Researcher: The target is a type VI secretion protein from Vibrio.

Target sequence: MEIRRLVSSISMALCSLGVTANPLSTQSDEQLFKNFALSSCIATYYKDSDVAKDAITAMQGYREFSELPLESFFEVSELLGTDDMSKYKSKNGNVIELAYCVDFSNSDGVNKLYIKAKSEL

Starting minibinder: MSAKEEAKKLFEQILADPEYKEELRAFVERLASGKVTRRALEAYLENPESKDPAVQFLAGEFRKFVLENFGVELSSEQAHELLKLAYEYFEKQ

Co-folded model of the target and the binder:
């Protein structure tokens, strides 16, 4: 492996090319952050599935197009680990992880982290 | 050449250039200075094959950082070895 002087050229090439419409690039920082939270939750509770692998890739995309600090995205992952899933049980006692993950992405906790992240720009 | 040997060669090249050295140091410090990011970093260094999404996300972010700043696309093992070398050099001092 060798360090290449093209690092700056790679950045300039990206800036000089026409931007193809990418759905992630048109989302607000708020939407990107909430979608990161949803993806993180799916990756956590659907481990060992193809959808969890997709969710990790989605997390990278939502972070990449965001101007928010990298630390804020890790704070979302840590917030996720503190929740009590017992409120999302079906009548049969099975946890409905998808219902939880949708609510988590829209939760006051995630919103407070977004407001904090935005204030640190 | 093994992933460990390639990572060490790259690390030595980075250290030899003051601007590259500072880029890598700043990345490591940014992760190590926060409670949450430090936990994720230490978890990654201990078990790079962890299925924890935070560990996998951090690994991806570091590989992207290396590609964007040094123009090198790392394998997962190369990235782990490089970040371990950088952590030991910059944060254990």
């Amino acid at each position: 492996m060798e360090i290449r002087r093209l690092v700056s050229s790679i950045s300039m090439a990206l800036c000089s090319l026409g931007v193809t419409a990418n759905p992630l690039s048109t989302q607000s920082d708020e939407q990107l952050f909430k979608n990161f939270a949803l993806s993180s939750c799916i990756a956590t509770y659907y481990k060992d599935s193809d959808v969890a692998k997709d969710a990790i890739t989605a997390m990278q995309g939502y972070r990449e197009f965001s101007e928010l600090p990298l630390e804020s995205f890790f704070e979302v992952s840590e917030l996720l680990g503190t929740d009590d899933m017992s409120k999302y049980k079906s009548k049969n006692g099975n946890v409905i992880e998808l219902a939880y993950c949708v609510d988590f992405s829209n939760s006051d906790g995630v919103n407070k982290l977004y407001i904090k992240a935005k204030s640190e720009l | 050449m093994s992933a460990k040997e390639e990572a060490k060669k790259l690390f030595e090249q980075i250290l030899a250039d003051p601007e590259y050295k500072e880029e890598l140091r700043a990345f490591v410090e940014r992760l190590a200075s926060g409670k949450v990011t430090r936990r994720a970093l230490e978890a990654y260094l201990e078990n790079p094959e962890s299925k924890d999404p935070a560990v996998q996300f951090l690994a991806g972010e570091f590989r992207k950082f290396v590609l964007e700043n040094f123009g090198v696309e790392l394998s997962s093992e190369q990235a782990h070895e490089l970040l371990k070398l950088a952590y030991e050099y910059f944060e254990k001092q």

Modeller: All structures and binding outcomes here are predictions, with no experimental measurements behind them.

Researcher: The first trial is R30E, in helix 2 of the binder. What does reversing the charge do?

Modeller: Predicted binding is stronger, so R30E enters the parent sequence. The arginine only grazes target L70, whereas glutamate packs against it. Nearby, the backbone of binder K35 gains a hydrogen bond to target E71, binder V36 meets that same glutamate, and binder T37 reaches target L70. Since E30 forms no salt bridge, the benefit may come from helix 3 seating more closely.

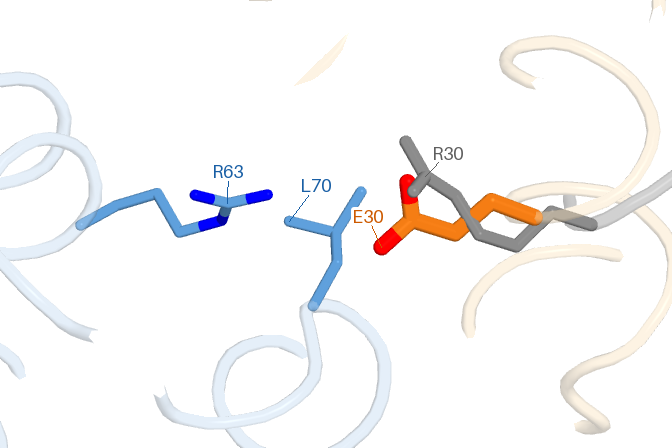
R30E near target R63 and L70, with the old side chain gray, the new one orange and target residues blue. Each close-up shows one of several predicted models, with close polar atoms joined by dashes; a bond that most other predictions lack is treated as absent in the text.

Researcher: What about E68S, in binder helix 4?

Modeller: Predicted binding is unchanged. Binder E68 lies near the like charge of target E64, while serine has no steady partner. Removing a possible repulsion brings no net benefit, and binder A54 also loses contact with target F74. The parent sequence keeps E68.

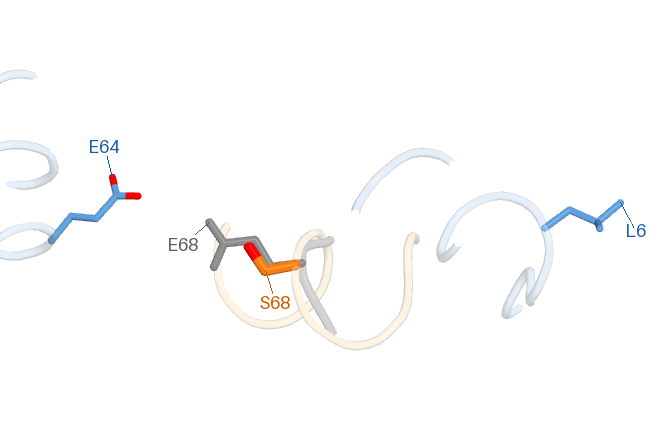
E68S, shown with target L6 and E64.

Researcher: How does Q78Y, in binder helix 5, compare?

Modeller: It ranks about level with the parent sequence and is not kept. Glutamine brushes target M1, and tyrosine rests against it more fully. An aromatic ring generally suits methionine, but a contact at the potentially mobile end of the target chain may be worth little.

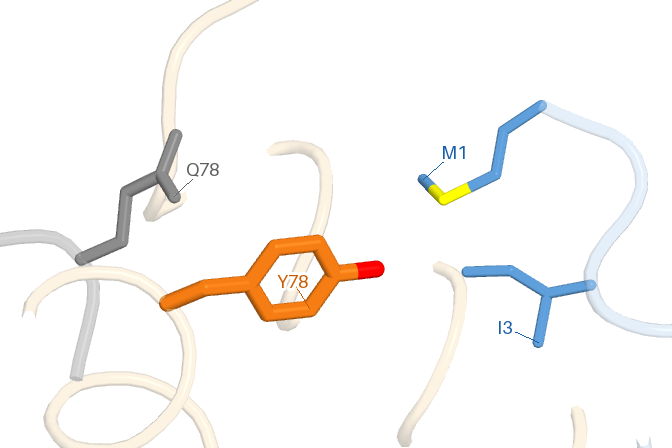
Q78Y beside target M1 and I3.

Researcher: T37S removes a methyl group in binder helix 3. What follows?

Modeller: A predicted gain, and S37 is carried forward. Serine preserves threonine's backbone and side-chain hydrogen bonds to target E71 and its contact with target F74, while giving up packing against target L70 and E71. Binder L31 now reaches F74, and binder A54 leaves it. The hydroxyl seems to be the useful part, and dropping the methyl may let the neighbors settle around the target's ring.

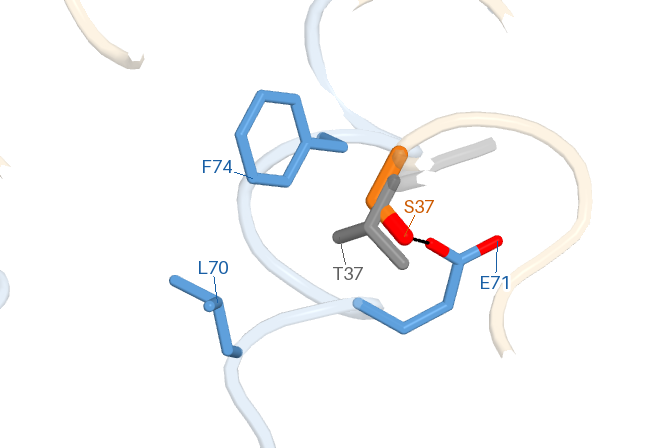
T37S with target L70, E71 and F74.

Researcher: And G34Y, in the binder loop between helices 2 and 3?

Modeller: Predicted binding is far weaker, so glycine stays. G34 makes only glancing contact with target E71, and the tyrosine variant cannot be placed reliably on the target, leaving no new contacts to interpret. The turn may need glycine's backbone freedom or lack room for a ring.

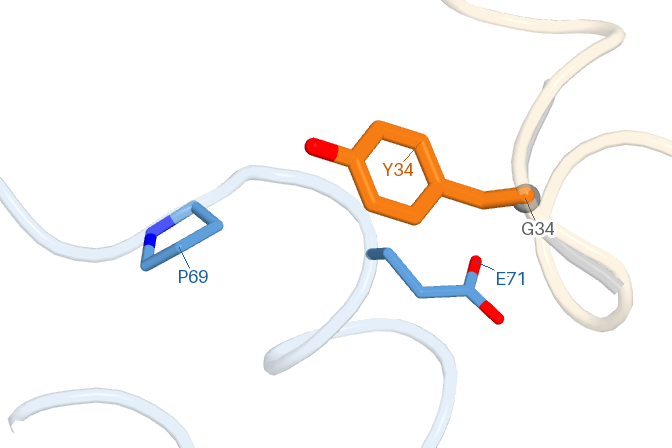
G34Y laid onto the parent sequence's pose, with target P69 and E71.

Researcher: What happens with L58P, in binder helix 4?

Modeller: It ranks far lower and is set aside. Leucine lies against target F74, a good hydrophobic match, while the proline variant has no dependable bound arrangement. Proline lacks the backbone amide hydrogen that a helix uses, so it plausibly distorts helix 4 as well as removing leucine's packing.

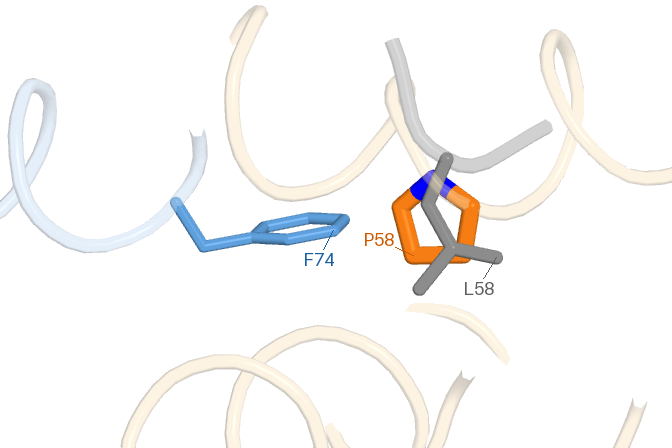
L58P overlaid on the parent sequence's pose, beside target F74.

Researcher: How does G60S fare in the same helix?

Modeller: It is expected to hurt, and the parent sequence retains G60. The glycine backbone hydrogen-bonds to target Q60. Serine instead packs against that glutamine, and binder K64 loses its hydrogen bond to the glutamine's backbone. Even a small side chain may interfere with the close approach of the helices here.

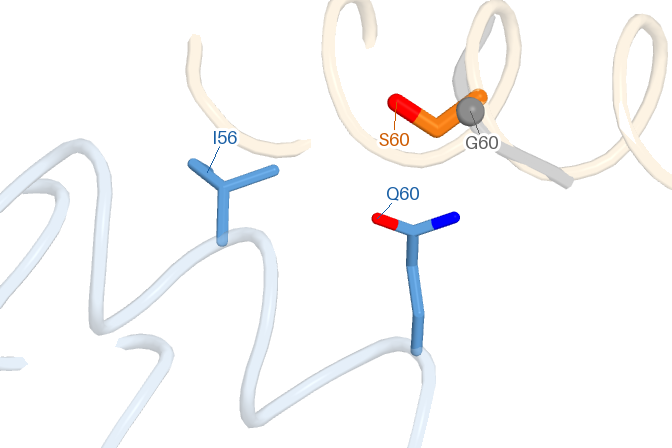
G60S with target I56 and Q60.

Researcher: What does G71L do in the binder loop after helix 4?

Modeller: The ranking hardly moves, so it is not adopted. Glycine has no steady target contact, whereas leucine touches target R4, V7 and S8, and binder L74 picks up target M1. Covering more of the target's N-terminal stretch does not translate into stronger predicted binding here.

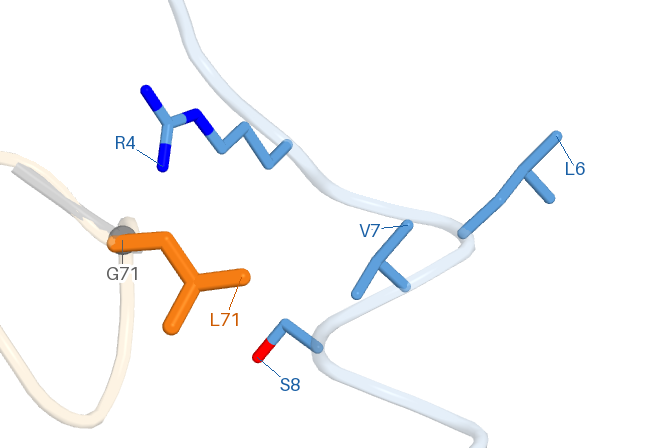
G71L among target R4, L6, V7 and S8.

Researcher: L58I swaps leucine for its isomer in binder helix 4. What is the result?

Modeller: Predicted binding is reduced, and L58 remains. Isoleucine still meets target F74, but binder V36 loses target E75, and binder K64 loses its hydrogen bond to the backbone of target Q60. Branching next to the backbone may shift the fit. Together with the proline result, this suggests that leucine's particular shape and helix preference matter.

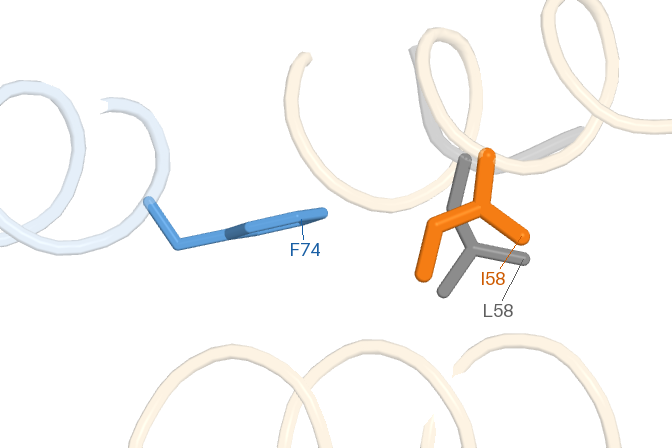
L58I next to target F74.

Researcher: What about G34K, in the binder loop leading into helix 3?

Modeller: That is a predicted loss, so it is dropped. Lysine makes fuller contact with target E71 than glycine does, but forms no salt bridge, and the backbone of binder K35 loses its hydrogen bond to E71. With both lysine and tyrosine ranking lower, I infer that glycine lets this turn present its backbone to the target.

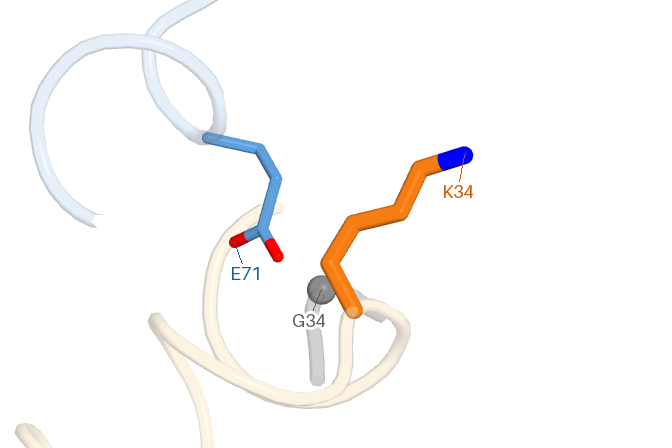
G34K alongside target E71.

Researcher: How does P53A, early in binder helix 4, rank?

Modeller: About the same, and proline is retained. Proline contacts target A43 and T44, while alanine reaches only A43. A small nonpolar side chain seems sufficient, with the T44 contact contributing little.

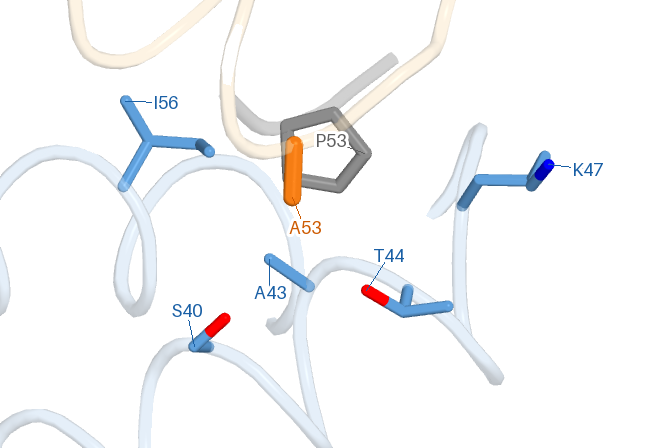
P53A with target S40, A43, T44, K47 and I56.

Researcher: Q13E adds a negative charge to binder helix 1. What is its effect?

Modeller: Predicted binding is essentially unchanged, so Q13 stays. Glutamine has no steady contact in the parent sequence, and glutamate just skims target I3, which offers no partner for a charge. Binder K64 also comes near the like charge of target R63, without an evident net cost.

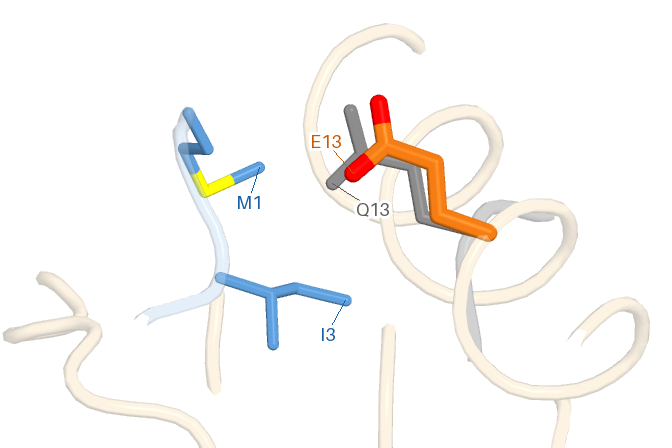
Q13E near target M1 and I3.

Researcher: And G71D, in the loop following binder helix 4?

Modeller: There is neither a predicted gain nor a loss, and the parent sequence stands. Aspartate rests against target R4, where glycine has no lasting contact, but the opposite charges form no salt bridge. This position appears to tolerate both hydrophobic and acidic side chains.

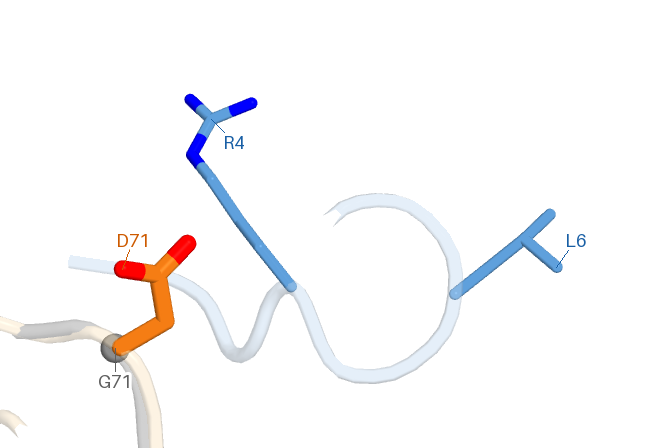
G71D with target R4 and L6.

Researcher: What comes of E23I, in binder helix 2?

Modeller: It ranks alongside the parent sequence and is not carried forward. Neither glutamate nor isoleucine holds a contact with the target. Elsewhere, binder E6 meets target M1 and binder Q13 meets target I3, apparently adding little.

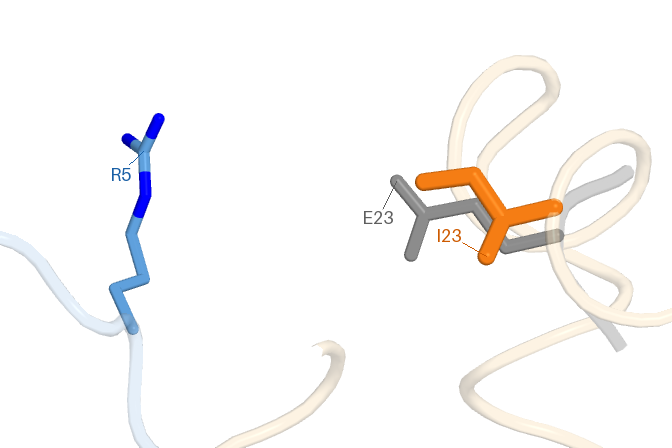
E23I, shown with target R5.

Researcher: E68K reverses a charge in binder helix 4. How does it do?

Modeller: Predicted binding stays level, so E68 remains. Lysine removes the like-charge pairing with target E64 and lies against target L6. Binder E6 and L74 gain target M1, and binder Q13 gains target I3, but binder G60 loses its backbone hydrogen bond to target Q60. Since serine is also neutral in effect, the repulsion at position 68 is probably minor.

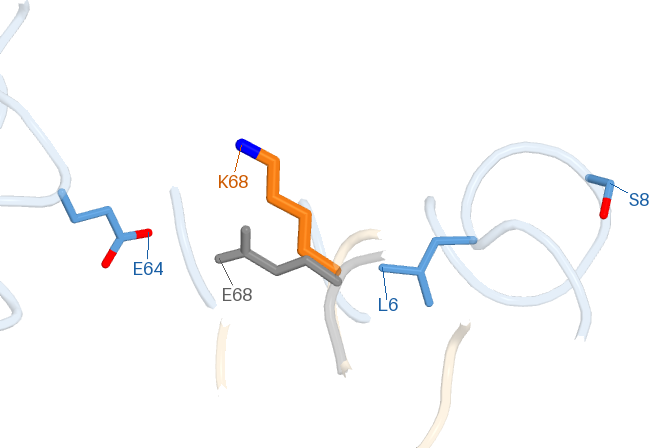
E68K near target L6, S8 and E64.

Researcher: What does V36A do in binder helix 3?

Modeller: Predicted binding is improved, and A36 joins the parent sequence. Like valine, alanine makes a backbone hydrogen bond to target E71 and sits against target F74, E75 and E78. Binder E6, L74 and Q78 gain contact with target M1, while binder K64 loses its bond to the backbone of target Q60. These shifts do not clearly explain the gain. Alanine's smaller size and greater helix preference may suit this close approach.

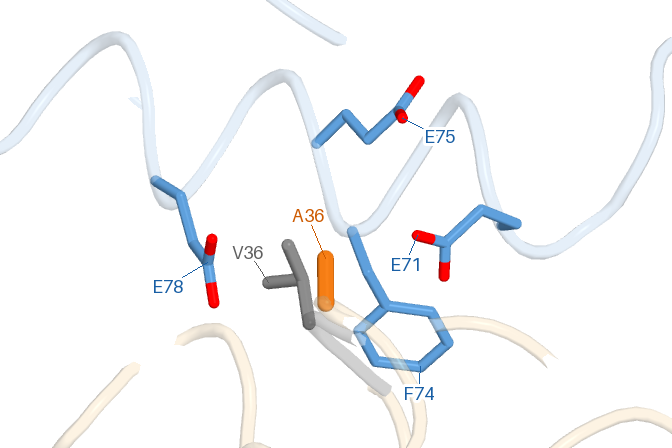
V36A with target E71, F74, E75 and E78.

Researcher: And A36I, at that same binder position?

Modeller: It ranks lower, so alanine is kept. Isoleucine maintains the backbone bond to target E71 and touches the same target F74, E75 and E78, while binder Y20 loses target R5. Valine and isoleucine both branch beside the backbone and both rank below alanine, which suggests a preference for a small, helix-friendly residue.

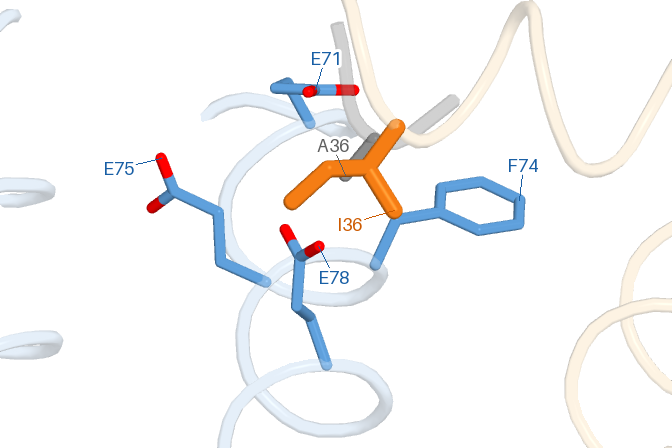
A36I with target E71, F74, E75 and E78.

Researcher: How does Y20E, in binder helix 2, compare?

Modeller: Predicted binding is much the same, and Y20 stays. Tyrosine lies against target I3 and R5, whereas glutamate holds no contact, even with the arginine. Binder V72, L74 and Q78 also let go of target M1. Shedding these contacts without a clear penalty suggests that the target's N-terminus contributes little.

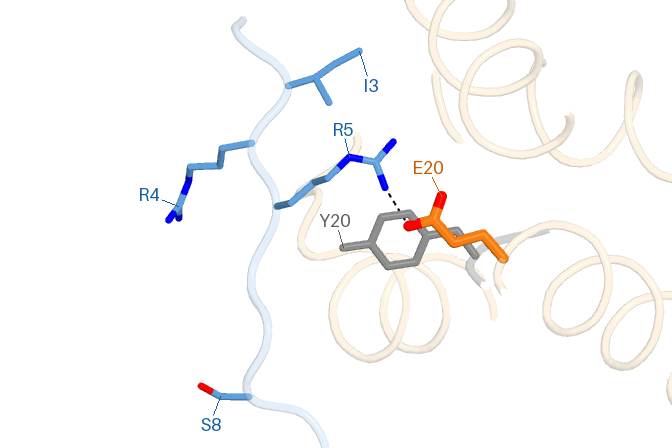
Y20E near target I3, R4, R5 and S8.

Researcher: N69Q lengthens a side chain in binder helix 4. What is the outcome?

Modeller: The ranking is effectively unchanged, so the substitution is left out. Asparagine has no steady partner, and glutamine's extra methylene brings it only into light contact with target R5, probably too little to matter.

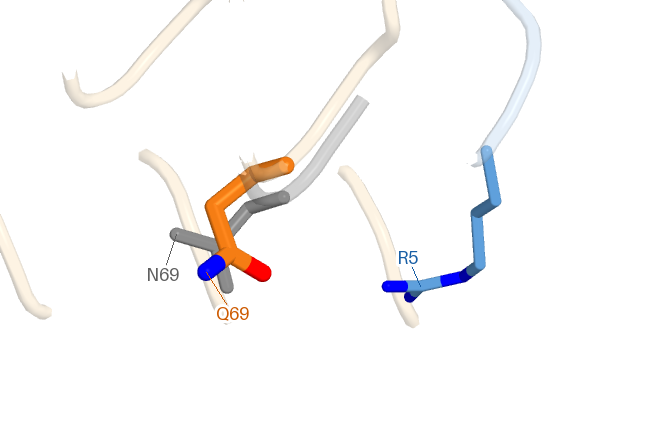
N69Q beside target R5.

Researcher: Which design ranks highest overall?

Modeller: The one carrying R30E+T37S+V36A. Its predicted binding is far stronger than the starting design's, and its interface is modelled with confidence.

Its sequence: MSAKEEAKKLFEQILADPEYKEELRAFVEELASGKASRRALEAYLENPESKDPAVQFLAGEFRKFVLENFGVELSSEQAHELLKLAYEYFEKQ

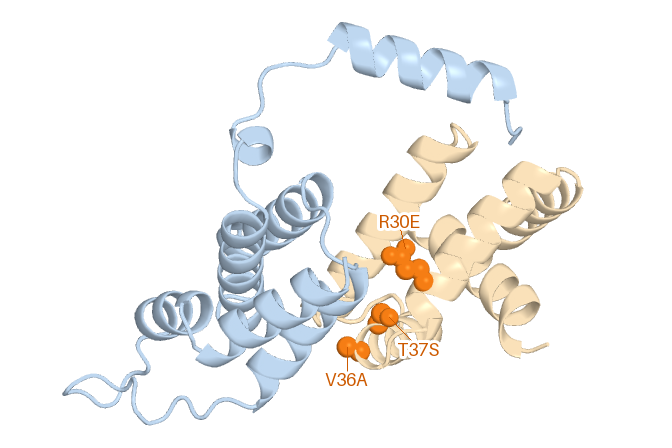
The whole final complex, with the target pale blue, the binder pale orange and the side chains of R30E+T37S+V36A as orange spheres.

Researcher: What does this target want from a binder?

Modeller: The predictions favor a close fit against the target helix bearing L70, E71, F74 and E78. On the binder, that means a small alanine at 36, a serine at 37 that hydrogen-bonds to target E71, and backbone bonds from positions 35 to 37 to that same glutamate. Glutamate is preferred to arginine at binder position 30, and leucine at 58 joins binder L31 and A40 around target F74.

Binder F57 also lies against target F36, M59, Q60, R63, L70 and F74, while binder R39, K51 and K64 form salt bridges with target E78, D48 and E64, respectively. An aromatic ring and positive charges look well suited there, though no trial tests those positions.

The predictions disfavor tyrosine or lysine in place of binder G34, serine in place of G60, valine or isoleucine at 36, and proline or isoleucine at 58. Added contacts with the target's N-terminal stretch make little difference. What they favor is small residues where the chains approach closely, with well-shaped hydrophobic packing around target F74.